Researcher: The target is a MarR family protein from Eubacteriales.

Target sequence: MPMPEHIGIYINAASKHIRRHLDSIFYEYEHLTGTQACVLGEISHADQEGWPYYQKNIEHHFGMRRSSANSLISSMEQNGYLTRAPVKEDARLKRLVLTEKGQKTSNNIKQRLDDFEASLSALYTTEEQAELLSLLKRLIDQVPDPKCTSCSNSTHQERM

Starting binder sequence: SSATARYFAFLLRLAALFGTRRNLRILARRARRFLRRNADDPSPDVARLARLYRDFRRYILGER

Co-folded model of the target and the binder:
């Protein structure tokens, strides 16, 4: 009888391959963090919709203290992704505006993420994708995250 | 709005791949607030975001 005992190592290996590929997307962008990529995307969206975007929006939307938001914005400004513009009506407000580099970077990240997801989908039929998702969801439901106090059925997890 | 729903869907996907656990919860709460404010919006993009948000809570955040 076959003894198929090693699904965990294949799931772990796939996760490592995916993570390394995703990390490579940021490689050419001067160590851009995932949080900075989210900030780029948010400012880009606000620009497309015609909304001003301010430093205080980062503080509220990402749950950052003012000093942390200042550091993140200063780093992104130093690396040429955005600028701060004064607001005539209220000098306390600093509007965040993407540079041409910032907008190009935001678009490239979105495109590369979309291309990656498309490449994964191309490996499988629609029926295979649905089954794979169902099996992975079952695994996630039944193997709780030991560090998550709100995860289902885990009473032995240390609280943080 | 449909464009904002598409943005939140992209944001949740990006955060799931690269975000810390704290950022994931904050971003999920923003998506929840948008969905509550737009509960009567018939847009397919809002419906798609609502489905993504439920899966995100359950499978990414580990909530029921």
């Amino acid at each position: 009888m076959p003894m198929p005992e090693h699904i965990g190592i294949y799931i772990n290996a796939a996760s490592k391959h995916i993570r390394r590929h995703l990390d490579s997307i940021f490689y050419e962008y001067e160590h851009l963090t995932g949080t900075q990529a989210c900030v780029l995307g948010e400012i880009s969206h606000a620009d497309q919709e015609g909304w001003p975007y301010y430093q205080k929006n980062i503080e509220h939307h990402f749950g950052m203290r003012r000093s942390s938001a200042n550091s993140l914005i200063s780093s992104m400004e130093q690396n040429g992704y955005l600028t701060r513009a004064p607001v005539k009506e209220d000098a306390r407000l600093k509007r965040l505006v993407l540079t041409e580099k910032g907008q190009k970077t935001s678009n490239n990240i979105k495109q590369r993420l979309d291309d990656f997801e498309a490449s994964l989908s191309a490996l499988y039929t629609t029926e295979e994708q649905a089954e794979l998702l169902s099996l992975l969801k079952r695994l996630i439901d039944q193997v709780p995250d030991p560090k998550c106090t709100s995860c289902s059925n885990s009473t032995h997890q240390e609280r943080m | 709005s449909s464009a904002t729903a598409r943005y939140f869907a992209f944001l949740l996907r990006l955060a799931a791949l690269f975000g810390t656990r704290r950022n994931l919860r904050i971003l999920a709460r923003r998506a929840r607030r948008f969905l509550r404010r737009n509960a009567d919006d018939p847009s397919p993009d809002v419906a798609r975001l609502a489905r993504l948000y439920r899966d995100f809570r359950r499978y990414i955040l580990g909530e029921r």

Modeller: All structures and binding effects here are computed predictions, not experimental measurements.

Researcher: Does L11M, in the binder's first helix, reduce its affinity for the target?

Modeller: No, predicted affinity stays about the same. Leucine rests against the target's C38, and the longer methionine also reaches E42. The binder shifts, with its I26 and L27 leaving the target's F62 and I26 meeting H61 instead. The starting binder remains the parent sequence, the best so far, on which the next mutation is made.

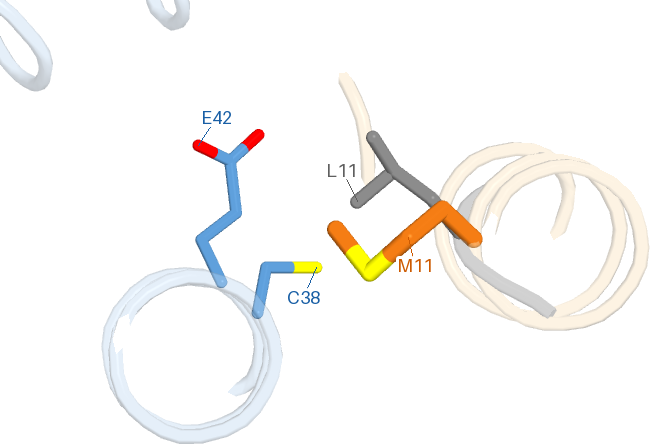
L11M beside target residues C38 and E42, with the old side chain in gray, the new one in orange and the target's residues in blue. In every panel, a dashed line is a polar contact in that particular model; the text counts only contacts that most of the models share.

Researcher: Is it correct to say that A3S, near the start of that helix, outperforms the parent sequence?

Modeller: No, predicted binding is on par. Alanine only grazes the target's H45 and E49, whereas serine's hydroxyl forms a hydrogen bond to E49. The binder's T4 also bonds to the target's H45, but the added contacts bring no clear benefit, and A3 stays.

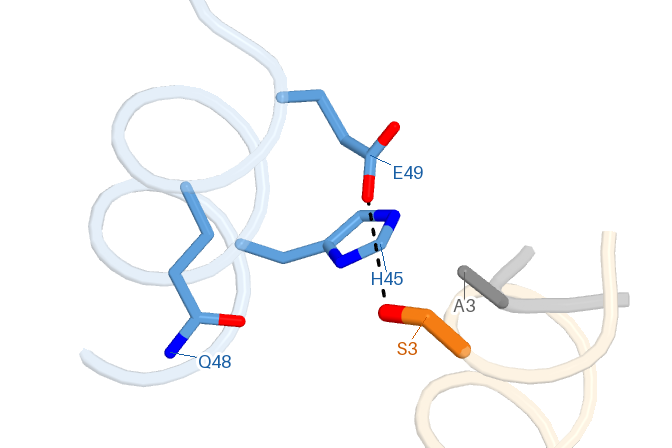
A3S with target residues H45, Q48 and E49.

Researcher: Would I26M, in the second helix, bind better or worse than the parent sequence?

Modeller: Neither; it is predicted to bind about the same. Both hydrophobic side chains lie against the target's F62, and methionine extends to G63 as well. They seem to do much the same job, so I26 stays.

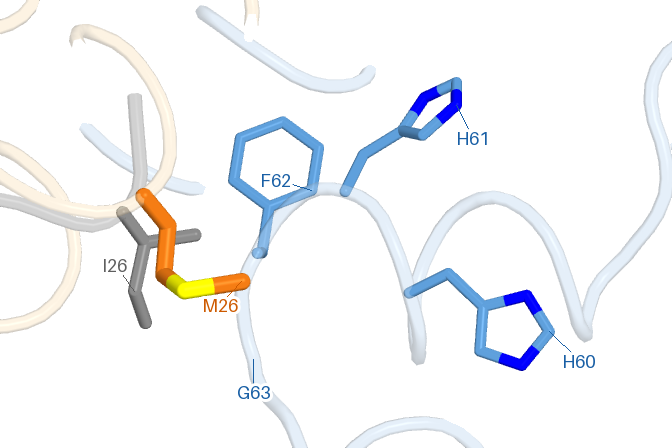
I26M with target residues H60, H61, F62 and G63.

Researcher: Does the neighbouring mutation R25K reduce affinity?

Modeller: No, it leaves computed affinity essentially as is. The binder's placement changes, but the positive charge is preserved and neither side chain makes lasting contact with the target. The mutation is not kept.

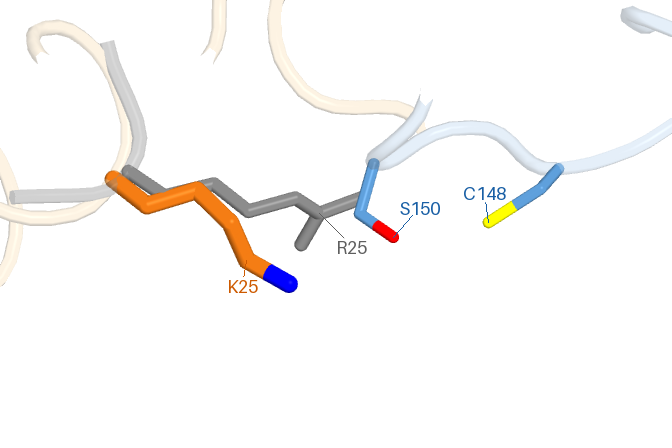
R25K with target residues C148 and S150.

Researcher: Does R21N, also in the second helix, outperform the parent sequence?

Modeller: No, the two are on par in the predictions. Arginine forms a salt bridge with the target's D145, while the shorter, neutral asparagine finds no regular partner. Elsewhere, binder L14 gains target F26 and binder L27 loses target F62. The bridge appears dispensable, though R21 stays.

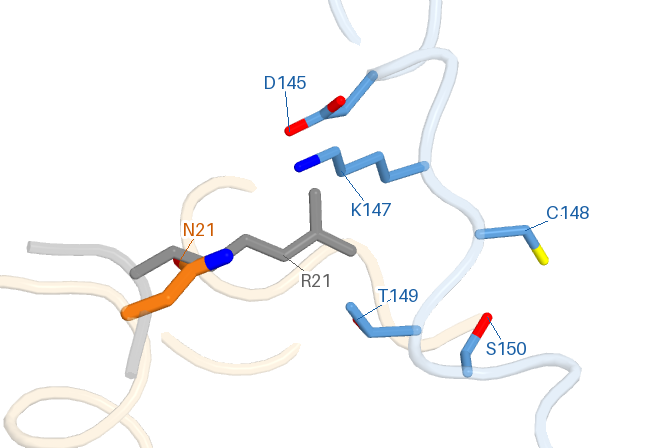
R21N with target residues D145, K147, C148, T149 and S150.

Researcher: Would N23Y, in the same helix, bind better or worse?

Modeller: Better than the parent sequence, the predictions say. Asparagine hydrogen-bonds to the target's T35. Tyrosine gives that up to lie against the target's C38, E42, H61 and F62, with a hydrogen bond to E42 and another between its backbone and that of H61. Its ring probably fills this partly aromatic patch while its hydroxyl suits the acidic neighbour.

The binder also repositions, which may contribute. Its T4 bonds to the target's E49, its Y7 moves from E42 to S44, and its L11 leaves C38. N23Y joins the parent sequence.

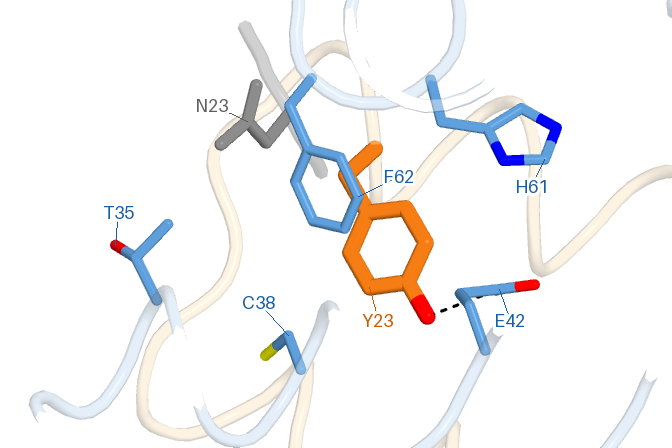
N23Y with target residues T35, C38, E42, H61 and F62.

Researcher: Does F10W, in the first helix, reduce affinity relative to this new parent sequence?

Modeller: No, predicted affinity holds about level. Phenylalanine sits against the target's I109, K110 and L113; the larger tryptophan keeps K110 and trades the others for G41. The binder's Y7 switches its hydrogen bond from target S44 to Q48. Either ring seems acceptable, and F10 stays.

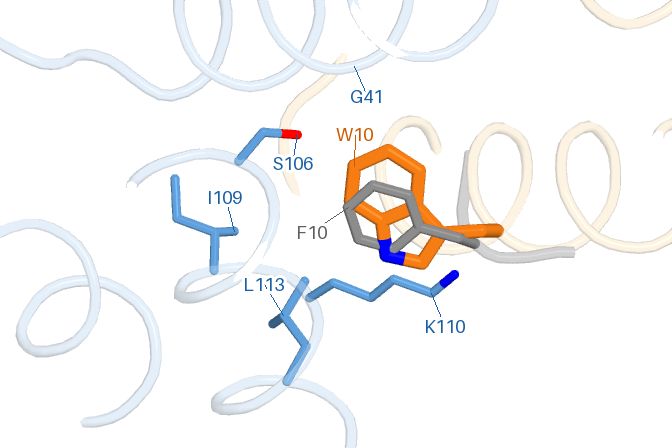
F10W with target residues G41, S106, I109, K110 and L113.

Researcher: Is it correct that R25H outperforms the parent sequence?

Modeller: No, modelled binding is comparable. Histidine settles against the target's C151, which arginine only brushes. Together with the lysine round, this suggests that position 25 contributes little. R25 stays.

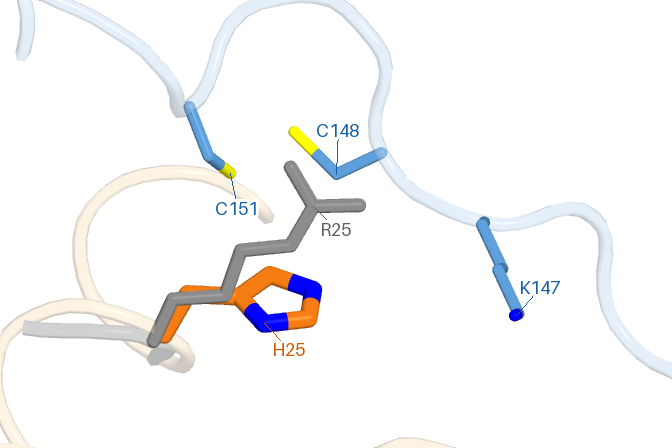
R25H with target residues K147, C148 and C151.

Researcher: Would R21S bind better or worse?

Modeller: Neither; expected binding is about the same. The small serine loses both the salt bridge to the target's D145 and the contact with C148, while binder Y7 picks up target K110. As with asparagine, removing the bridge has no evident cost. The parent sequence is unchanged.

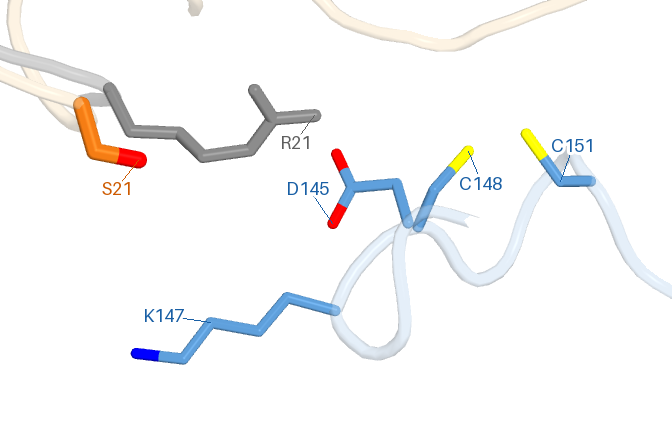
R21S with target residues D145, K147, C148 and C151.

Researcher: Does R13L, in the first helix, reduce affinity?

Modeller: No, computed affinity is much the same. The salt bridge to the target's D114 disappears, and leucine makes no consistent contact. Nearby packing is redistributed, with binder F10 leaving target I109 and L113 and binder F18 taking up L113. That may compensate in part, or the bridge may simply matter little. R13 stays.

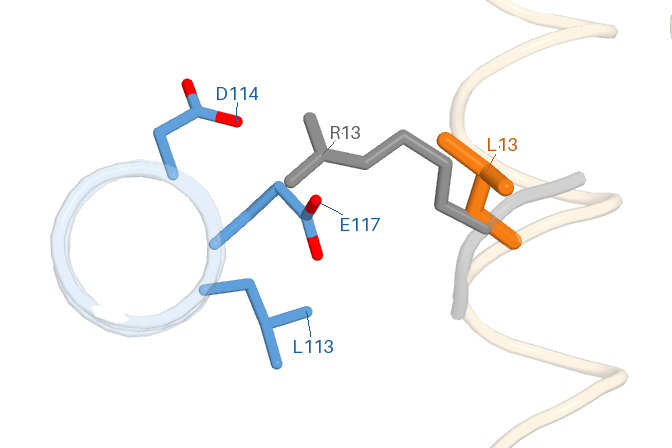
R13L with target residues L113, D114 and E117.

Researcher: Does R58H, in the third helix, outperform the parent sequence?

Modeller: No, its predicted performance is on par. Arginine's salt bridge with the target's D141 becomes a hydrogen bond from histidine, which is mostly uncharged at neutral pH. Contacts also appear elsewhere, including binder F8 against target H45. A full positive charge seems unnecessary here, but R58 is retained.

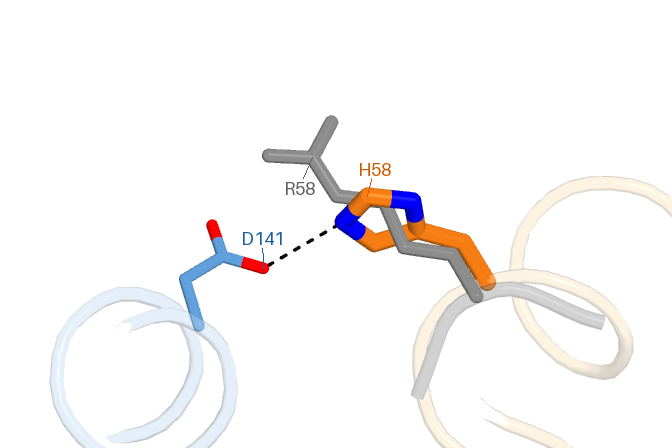
R58H with target residue D141.

Researcher: Would L11F, in the first helix, bind better or worse?

Modeller: Far worse than the parent sequence, by prediction. Leucine now fits against the target's G41, E42 and H45. Phenylalanine touches C38 and G41, and the binder is displaced: its T4 loses the hydrogen bond to target E49, and its Y7 loses its hold on target S44.

The broad, rigid ring probably cannot fit where the two helices approach closely. Flexible methionine is tolerated here, although that round lacks Y23. L11 stays.

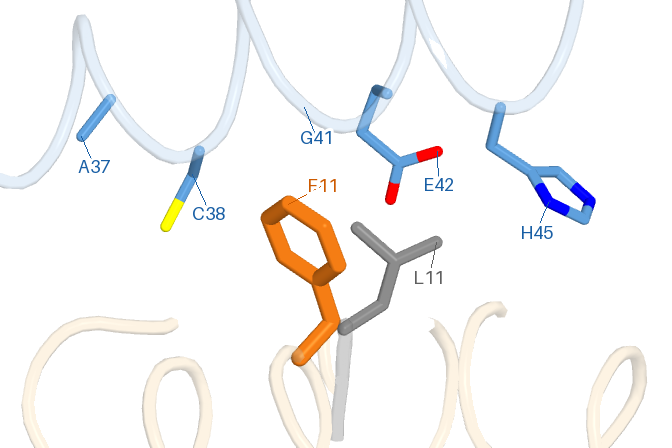
L11F with target residues A37, C38, G41, E42 and H45.

Researcher: Does R58K reduce affinity?

Modeller: No, it leaves predicted affinity about where it is. Lysine is also long and positively charged, and it preserves the salt bridge to the target's D141. Arginine, histidine and lysine all offer that acid a partner, which may be why they fare alike. R58 stays.

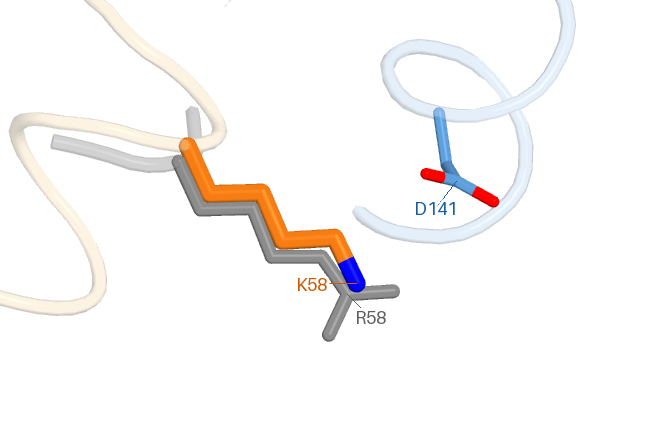
R58K with target residue D141.

Researcher: Is it correct to say that I26N outperforms the parent sequence?

Modeller: No, the predictions put them level. Isoleucine now leans on the target's H60 and H61, while the polar asparagine keeps only H61. Binder R22 loses its hydrogen bonds to target H60, and binder R64 gains one to the backbone of target D141. Position 26 apparently need not be hydrophobic, but the mutation is not kept.

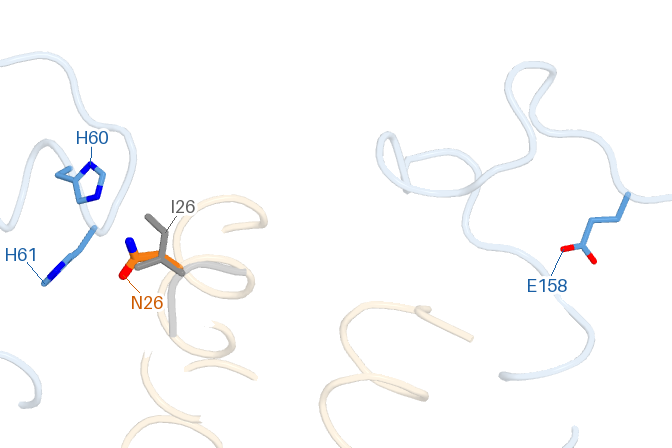
I26N with target residues H60, H61 and E158.

Researcher: Would Y7F, in the first helix, bind better or worse?

Modeller: Neither; modelled binding is about the same. Removing the hydroxyl removes the hydrogen bond to the target's S44, yet the ring still covers S44, H45 and Q48. That suggests the hydroxyl is optional. Y7 stays.

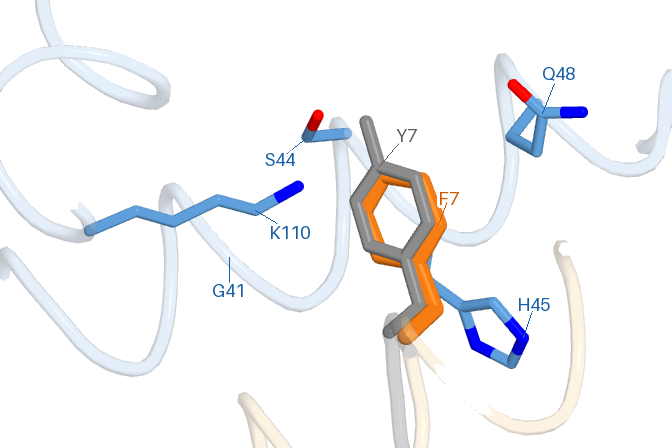
Y7F with target residues G41, S44, H45, Q48 and K110.

Researcher: Does L17Y, near the end of the first helix, reduce affinity?

Modeller: No, it raises predicted affinity. Leucine touches the target's L22, and its backbone hydrogen-bonds to R19. Tyrosine keeps both interactions, extends to the target's L113 and E117, and hydrogen-bonds to E117. The likely advantage is a ring that covers more hydrophobic surface while placing a polar tip by a glutamate, much as at binder position 23. L17Y joins N23Y in the parent sequence.

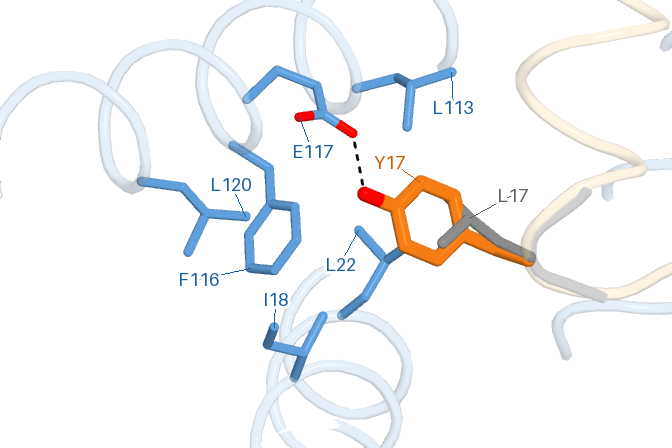
L17Y with target residues I18, L22, L113, F116, E117 and L120.

Researcher: Does A3P outperform that parent sequence?

Modeller: No, computed binding is on par. Alanine and proline both just skim the target's Q48, though binder L14 loses contact with target I109. Proline is often tolerated in a helix's first turn, which may explain the lack of a penalty. A3 stays.

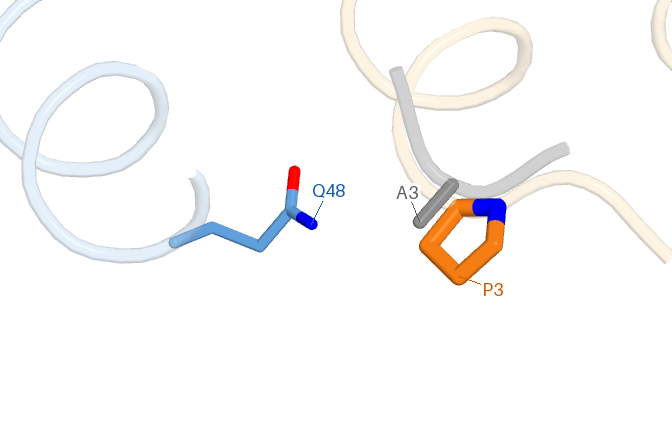
A3P with target residue Q48.

Researcher: Would Y7H bind better or worse?

Modeller: Neither; it is expected to bind about the same. Histidine stays against the target's S44 and H45 but gives up tyrosine's Q48 contact and S44 hydrogen bond. It bonds instead to the target's K110 and to the backbone at G41 and H45. The exchange appears even, and Y7 stays.

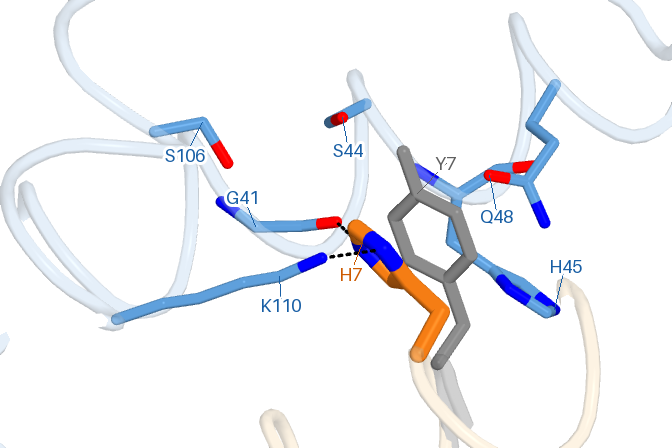
Y7H with target residues G41, S44, H45, Q48, S106 and K110.

Researcher: Which design is best overall?

Modeller: The N23Y+L17Y variant. It is predicted to bind far better than the starting binder, and its interface is modelled with confidence.

Final binder sequence: SSATARYFAFLLRLAAYFGTRRYLRILARRARRFLRRNADDPSPDVARLARLYRDFRRYILGER

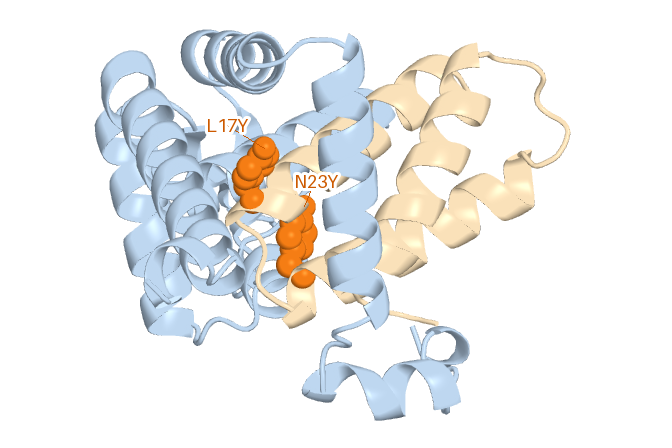
The whole final complex, with the target in pale blue, the binder in pale orange and the side chains changed by N23Y+L17Y as orange spheres.

Researcher: What does this target want from a binder?

Modeller: The predictions favor tyrosine at binder positions 17 and 23, where it combines broad packing with a hydrogen bond to a glutamate. Y17 spans the target's L22 and L113 and bonds to E117; Y23 lies among the target's C38, H61 and F62 and bonds to E42. No round separates the ring's contribution from the hydroxyl's at either position.

The first helix supplies much of the remaining contact. Its F10, L14 and F18 cover a hydrophobic surface that includes the target's L22, F26, A37 and I109, although no mutation tests L14 or F18. Position 10 accepts phenylalanine or tryptophan, and position 7 accepts tyrosine, phenylalanine or histidine. At position 11, the predictions favor keeping leucine and avoiding a bulky ring against the target's G41.

The salt bridges from binder positions 13, 21 and 58 can each be lost with little predicted effect, while those from binder R30 to target E42 and binder D55 to target K137 are untested. Positions 3, 25 and 26 tolerate the substitutions tried. An extra contact alone often changes little; the predictions favor side chains that add packing and a matching polar group together, without crowding position 11.